# Nanobody recognition of flagellar assembly factor FliW

Target, FliW from Campylobacterales: MQFELKLPLLGFESIKQMKLTKIDDIFMQLENDTDDNKPSFTLINPFVLKPYEIDIPDSVLALLEINENSNILIFNIVVIHKPLNKSTINFLAPLIFNTDTNTMVQTILDGKAAQNHGMSECIGDFLNQGEAENA

Starting nanobody, numbered sequentially along the chain: QVQLQESGGGLVQPGGSLRLSCAASGDIPRNSPVGWYRQSPGKQRELVATIVIVLGSNHVYSVKGRFTISRENAKNAWYLQMNSLKPEDTGVYYCHARVGLRSHSWGQGTQVTVSS

Modelled complex:
């Protein structure tokens, strides 16, 4: 699904649209569909890690034309490492998608979020809290 | 403000099954994640399962294969089917949802006790 990027990504200011596709029920891929040499990001559904209660900034609501009836998605960039539980997530800089207008932006949470949401947290700290069932 | 209420908890023998229900007092958008958490005495609240509709597809994650989450949007409800229950599953189960742009709701919790 294609989304118009409403603020430039740092270092990739020429990119105006990105394609969001499913990898599985946890991970998504975000890529520039027009140029195969340009950024590709692995995204994670943050709600599989924690309740991820955030305040979306007013500037983001205005930029993406979000109202109380809008259908929005929230995903976070993950840097994949091996083993997978060593991968890191940026909880501080979520990607916000409005699926009604096909627009998106990356935003940086401020203030209290910096105390509760790190820029590079290990996903294994959240996933390994469950017990294995197939032992 | 949308409120959540769990039901279906109780006492069950090991190997038994329970189905938890969460009813919301208002509509929850399909793109909003809903889920179940549990808390055992002396432990932190932990995720059990979550479901969200992304690009017309259900994205389902459950920590245990014995537990299945489902959602009925027309009823503003979601469910946790728990099979082959073990004593270690004992705890308080909470439903959770993003109910608005900046608002999240937790239910008050329902006790599940797995004991002979």
């Amino acid at each position: 699904m294609q989304f118009e990027l409403k603020l430039p990504l740092l270092g990739f200011e020429s990119i105006k649209q990105m394609k969001l596709t499913k990898i599985d029920d946890i991970f998504m891929q975000l890529e520039n569909d027009t140029d195969d040499n340009k950024p590709s990001f692995t995204l994670i559904n943050p709600f599989v890690l924690k309740p991820y209660e955030i305040d979306i900034p007013d500037s983001v609501l205005a930029l993406l034309e979000i109202n109380e009836n809008s259908n929005i998605l929230i995903f976070n960039i993950v840097v994949i490492h091996k083993p997978l539980n060593k991968s890191t997530i940026n909880f501080l800089a979520p990607l916000i998608f409005n699926t009604d207008t096909n627009t998106m932006v990356q935003t940086i949470l401020d203030g209290k979020a910096a105390q509760n949401h790190g820029m590079s947290e290990c996903i294994g700290d959240f996933l390994n809290q469950g017990e294995a069932e197939n032992a | 403000q949308v409120q959540l209420q769990e039901s279906g908890g109780g006492l069950v023998q090991p190997g038994g099954s329970l189905r938890l229900s969460c009813a919301a007092s208002g509509d929850i958008p399909r793109n909003s994640p809903v889920g179940w958490y549990r808390q055992s005495p002396g432990k932190q609240r932990e995720l059990v399962a979550t479901i969200v509709i992304v690009l017309g597809s259900n994205h389902v994650y459950s920590v245990k294969g014995r537990f299945t989450i489902s959602r009925e949007n027309a009823k503003n409800a979601w469910y946790l089917q728990m099979n082959s229950l073990k004593p270690e599953d004992t705890g308080v189960y909470y439903c959770h949802a993003r109910v608005g742009l900046r608002s999240h709701s937790w239910g008050q919790g329902t006790q599940v006790t797995v004991s002979s």

All structures and binding outcomes here are predictions, with no affinity measurements behind them.

## Design 1

L55G+L101F+R102K, made on the starting nanobody, is strongly disfavored by the calculation. In the template, the binder's L55 in CDR2 rests against FliW M1 and L20. In CDR3, L101 lies against FliW I66, N67, E68 and I72, and R102 forms a salt bridge with FliW D58. Glycine removes a hydrophobic side chain, phenylalanine adds bulk and lysine keeps the charge. The variant has no reliable docking, so the three effects cannot be separated.

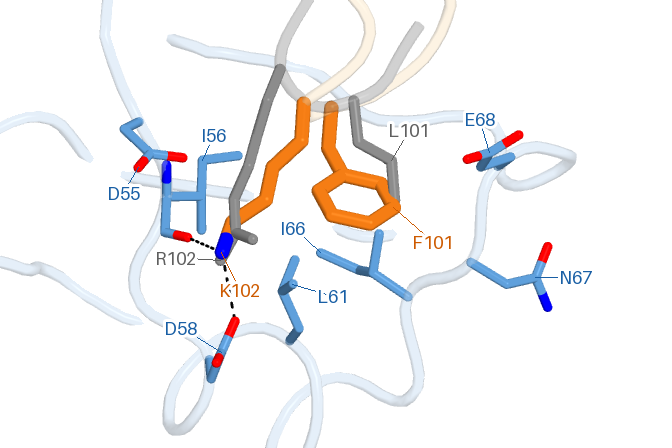
L101F+R102K near FliW D55, D58 and I66, with old side chains in gray, new ones in orange and target residues in blue. Only one of the repeated predictions is pictured each time, with dashes for its possible hydrogen bonds; the discussion ignores those that don't recur across predictions.

## Design 2

With L55I+S57N, the modelled interaction gets weaker. I55 keeps FliW M1 and L20 and also reaches T21, K22 and M28, but N57 does not reproduce the serine's hydrogen bond to FliW K22. Nearby, the binder's V54 leaves FliW L73 and F75 for K22. The extra contacts at position 55 apparently do not offset this rearrangement of CDR2.

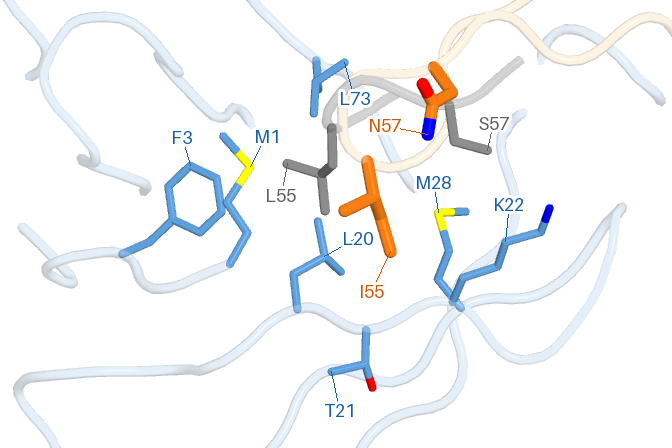
L55I+S57N beside FliW M1, L20, K22 and M28.

## Design 3

The calculation heavily disfavors N31R+P33I+H96I. In the template's CDR1, N31 touches FliW N71 and L73, and P33 meets F47. H96 in CDR3 lies against FliW P51 and hydrogen-bonds to E53, a bond that an isoleucine side chain cannot make. That loss may contribute, but no dependable complex emerges to show it.

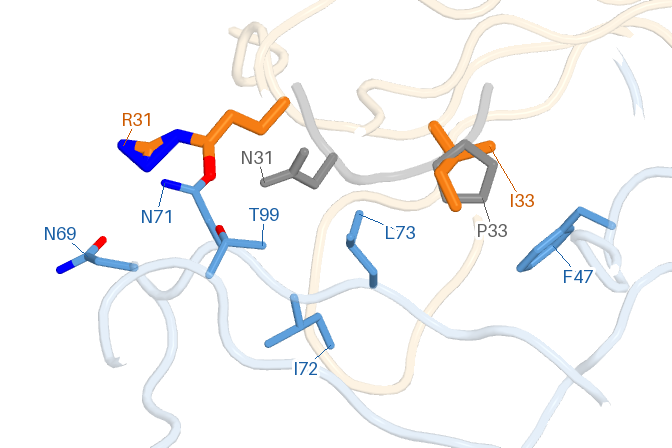
N31R+P33I near FliW F47, N71 and L73.

## Design 4

P33H+R102K+H104F strengthens the modelled interaction and becomes the template. H33 keeps the contact with FliW F47, adds I74 and hydrogen-bonds to N45. K102 preserves the arginine's hydrogen bond to the FliW I56 backbone and forms salt bridges with both D55 and D58, where arginine bridged only D58.

H104 lay against FliW E53 alone, whereas F104 also covers F47 and I54, a nonpolar surface suited to a phenyl ring. Any of the three mutations could account for the gain.

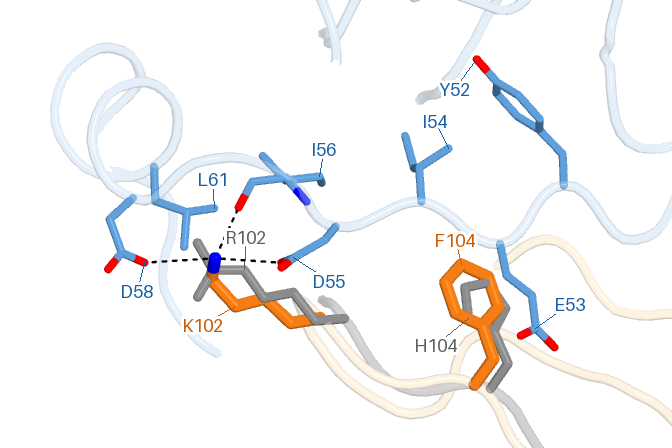
R102K+H104F with FliW E53, I54, D55 and D58.

## Design 5

N31D+H59Y+L101E makes the modelled interaction much weaker, and no trustworthy pose is found. The template's H59 sits among FliW K22, D25 and M28, where tyrosine would need more room. E101 brings a negative charge to a site lined by FliW I66 and the acidic E68, and D31 brings another beside FliW L73. Both charges are plausibly unwelcome.

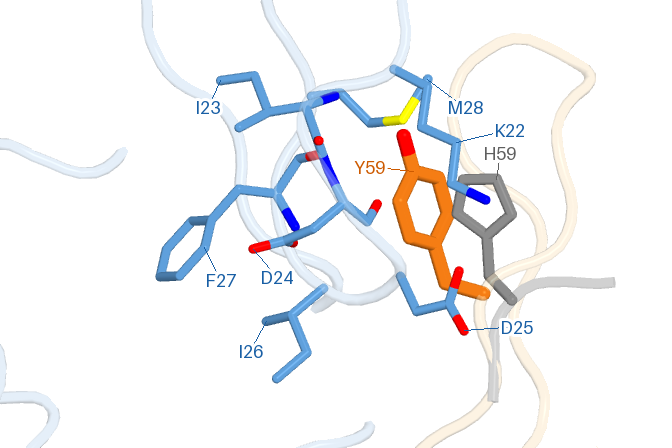
H59Y, laid onto the template's pose, near FliW K22, D25 and M28.

## Design 6

V54T+L55Q+K102I+F104V is disfavored by a wide margin, and the nanobody docks differently. V54 had lain against FliW M28, L73 and F75, and L55 against M1. Their polar replacements move to FliW F47, with Q55 hydrogen-bonding to N45 and the I74 backbone.

I102 cannot form the lysine's salt bridges and settles by FliW L61, N67 and E68, while V104 merely grazes D55. The new hydrogen bonds seem a poor exchange for the charge pairs and aromatic packing.

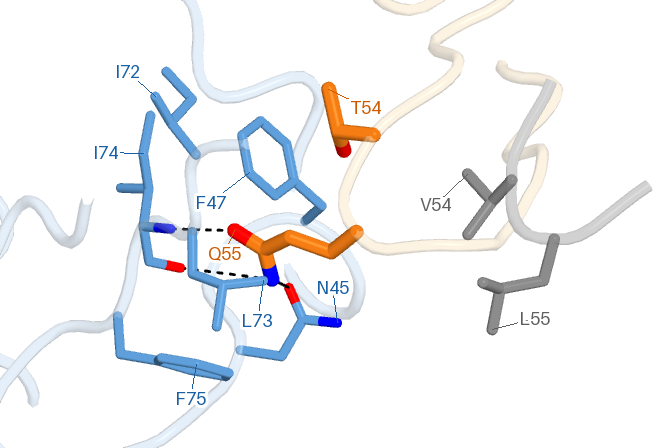
L55Q+V54T near FliW N45, F47, L73 and I74, with the old binder laid onto the new pose.

## Design 7

The calculation favors N58K+L101I, which is carried forward as the template. Position 58 only brushes FliW K22 and D25, before and after. I101 keeps FliW I66 and E68 and trades N67 for L61 and I72, a more hydrophobic setting. The binder's R98 also regains a hydrogen bond to the FliW I72 backbone. These contacts point toward the isoleucine, although the pair is not tested separately.

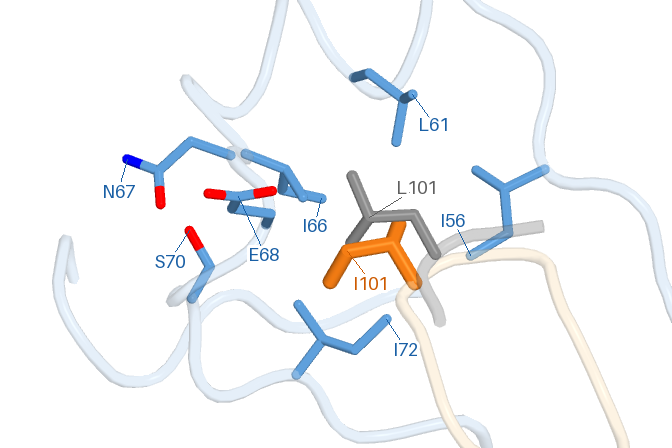
L101I among FliW L61, I66, E68 and I72.

## Design 8

The modelled interaction weakens sharply with H33A+R98Q+I101L+K102F. Alanine cannot make the histidine's hydrogen bond to FliW N45. Glutamine shortens and neutralizes the side chain that reached the FliW I72 backbone, and phenylalanine cannot pair with FliW D55 and D58. With no credible docking, the cost cannot be divided among these changes and the return to L101.

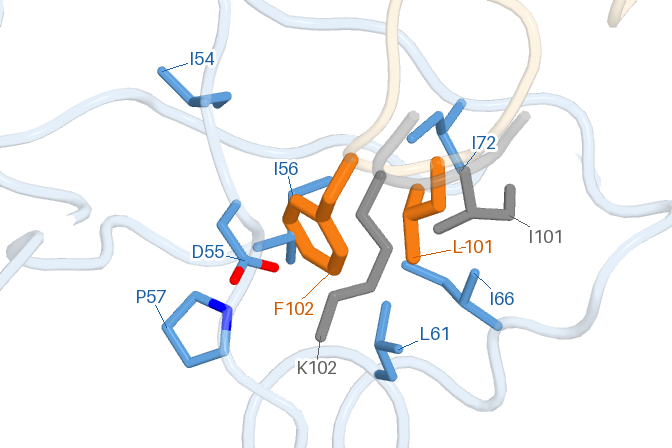
I101L+K102F, laid onto the template's pose, near FliW D55, L61, I66 and I72.

## Design 9

T50G+V52F+S57T is strongly disfavored by the calculation. V52 hardly reached FliW N45, and F52 now packs against F47 and V48. However, G50 gives up the threonine's contact with FliW V48, and T57 loses the serine's light touch on K22. The backbone hydrogen bond between the binder's framework V60 and FliW D25 also disappears, suggesting that CDR2 and its flank sit less well.

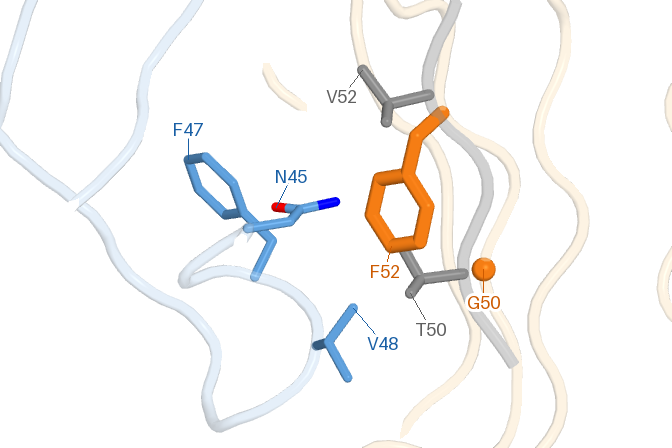
V52F+T50G beside FliW N45, F47 and V48.

## Design 10

For N31S+L55F+K102M+F104D, the modelled interaction is far weaker and the docking uncertain. In this template N31 hydrogen-bonds to the FliW I72 backbone, which serine may not reach, and F55 adds bulk near FliW M1. Methionine has roughly lysine's length without its charge, while D104 replaces a ring with an acid next to FliW E53. The CDR3 mutations thus probably exchange attraction for repulsion.

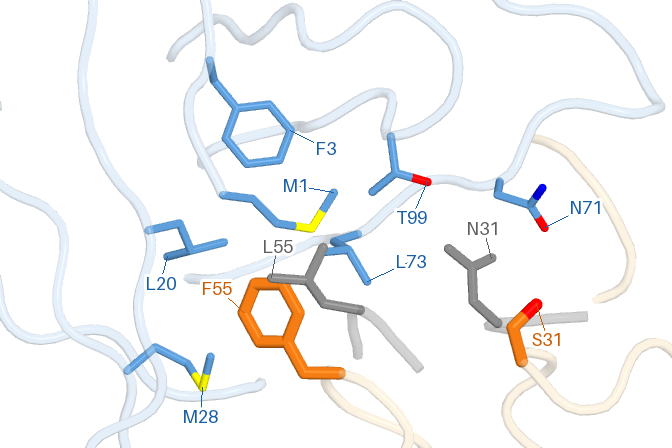
L55F+N31S near FliW M1, L20, N71 and L73.

## Design 11

R30H+N31R+L55M+S57I is also heavily disfavored. Position 30 stays at the fringe, by FliW N71, and M55 lies against FliW M1 and L20 as the starting leucine did. R31 loses the asparagine's contacts with FliW N71, I72 and L73, and I57 finds no lasting partner. The hydrogen bond from the binder's V60 to FliW D25 goes too. The contacts cast most suspicion on positions 31 and 57.

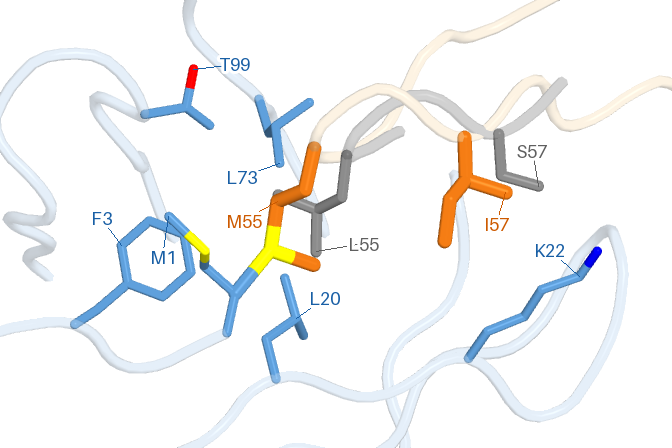
L55M+S57I near FliW M1, L20 and K22.

## Design 12

S57K+I101L greatly weakens the modelled interaction. K57 makes no stable contact, perhaps because it brings a positive charge toward FliW K22. L101 keeps FliW L61 and I66 but exchanges E68 and I72 for N67. The binder's N31 and V60 lose their hydrogen bonds to FliW I72 and D25. Leucine served at 101 in earlier templates, so K57 is the likelier main cause.

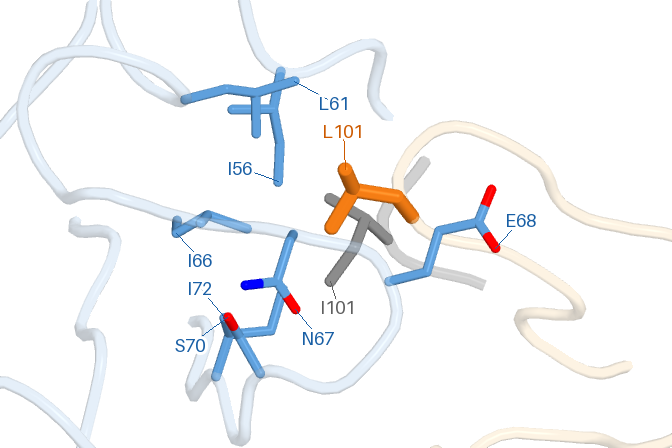
I101L among FliW L61, I66, N67 and I72.

## Design 13

The calculation strongly disfavors I53V+F104N and gives no reliable complex. The template's I53 has only a glancing contact with FliW L73, so trimming it removes little. F104 covers FliW F47, E53 and I54, a surface that a small polar amide would fill poorly. Loss of the ring is the more probable explanation, consistent with the valine and aspartate variants.

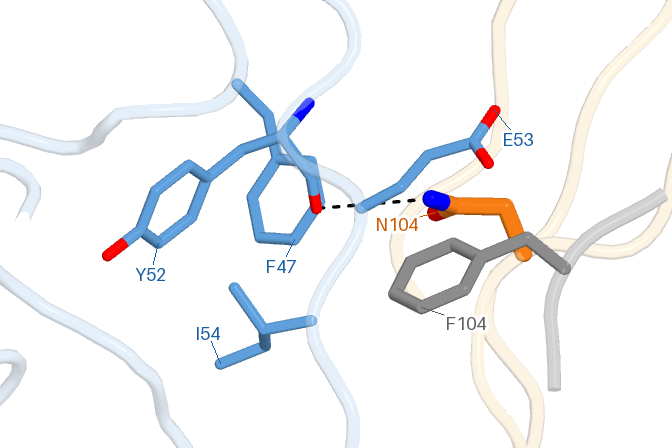
F104N beside FliW F47, Y52, E53 and I54.

## Design 14

With H33P+S57K+K58D+I101L, the modelled interaction gets much weaker. P33 keeps FliW F47 but cannot hydrogen-bond to N45, K57 and D58 make no persistent contact, and L101 withdraws from FliW L61 and I72. The binder's N31 and R98 lose their hydrogen bonds to FliW I72, as does V60 to D25. A new salt bridge between framework R66 and FliW E133 does not appear to compensate.

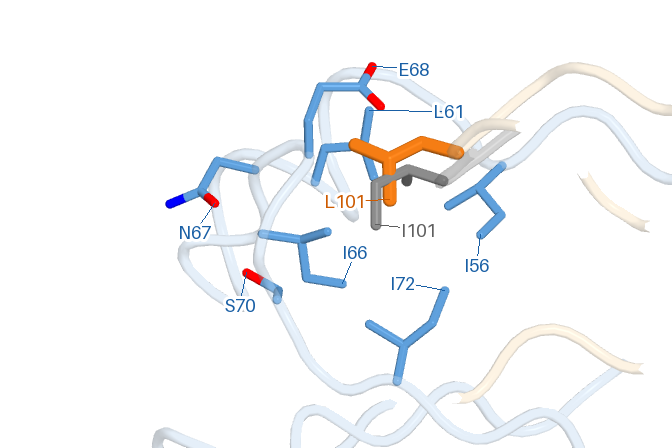
I101L with FliW L61, I66, N67, E68 and I72.

## Design 15

H33P+S57T is disfavored by the calculation, though less severely. P33 again retains FliW F47 without the bond to N45, and T57, like serine, just skims FliW K22. The binder's H59 gains a hydrogen bond to FliW D25 but leaves M28, while N31 and V60 lose their hydrogen bonds. Threonine's extra methyl group may disturb the loop, but the effect of proline cannot be excluded.

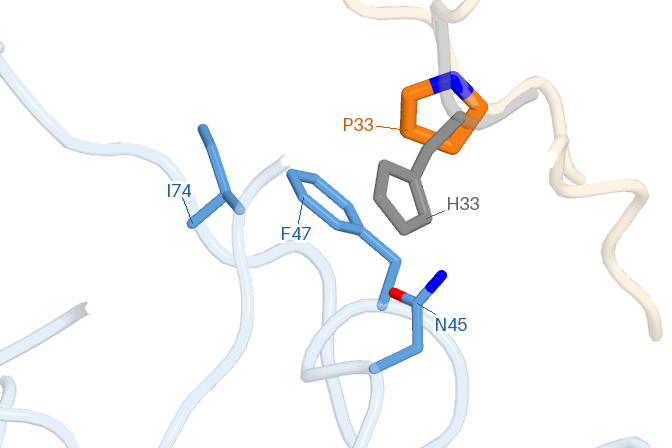
H33P near FliW N45, F47 and I74.

## Design 16

H33P+I53F+V54A+K58N makes the modelled interaction stronger and becomes the template. P33 keeps FliW F47, and F53 remains marginal at L73. A54 holds on to FliW L73 but releases M28 and F75, while N58 forms a backbone hydrogen bond with FliW K22.

The binder's L55 extends to FliW T21 and K22, and R98 to I74, although N31 loses FliW N71 and its bond to I72. The smaller residue at 54 may let CDR2 settle closer, but no mutation is isolated. The result shows that H33 is dispensable in this combination.

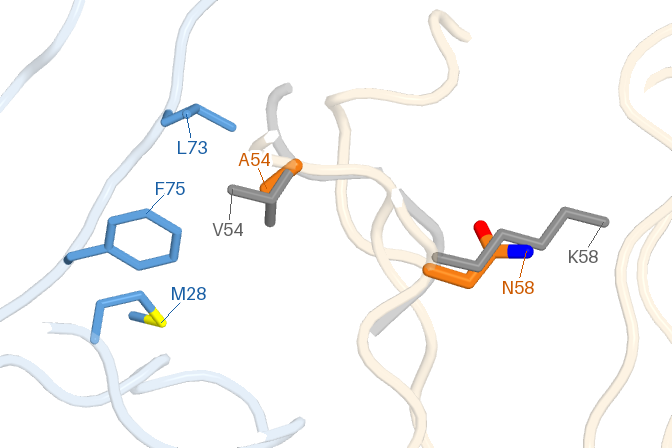
V54A+K58N, with FliW M28, L73 and F75 drawn.

## What FliW asks of a binder

Design 16 is the best overall. It carries I53F+V54A+L101I+R102K+H104F relative to the start, has a confidently predicted interface and is strongly favored over the starting nanobody.

Final sequence: QVQLQESGGGLVQPGGSLRLSCAASGDIPRNSPVGWYRQSPGKQRELVATIVFALGSNHVYSVKGRFTISRENAKNAWYLQMNSLKPEDTGVYYCHARVGIKSFSWGQGTQVTVSS

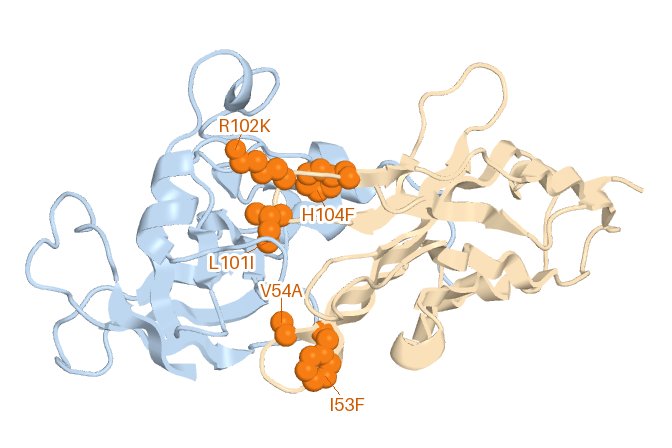
The final complex, with FliW in pale blue, the nanobody in pale orange and side chains that differ from the start as orange spheres.

In CDR3, the predictions favor an aliphatic residue at 101, preferably isoleucine, against FliW I66 and I72. They favor a positive charge at 102 for FliW D55 and D58, and a ring at 104, preferably phenylalanine, over FliW F47, E53 and I54. Every template also keeps H96 by FliW P51 and E53, and R98 by I72.

In the other loops, they favor N31 by FliW L73, proline or histidine at 33 by F47, a small nonpolar residue at 54 by L73, leucine at 55 by M1 and L20, and serine at 57 by K22. The binder's T50 and H59 are retained, as are the framework contacts of Y37, L47, Y61 and W106 with FliW I26, V48, P51 and E53.

The calculation disfavors designs that neutralize 102, remove the ring at 104, place an acid at 101, or replace N31, L55 or S57. Loss of the backbone bond between the binder's V60 and FliW D25 is a recurring warning sign. Because every design combines mutations, these preferences are inferred from patterns across the series.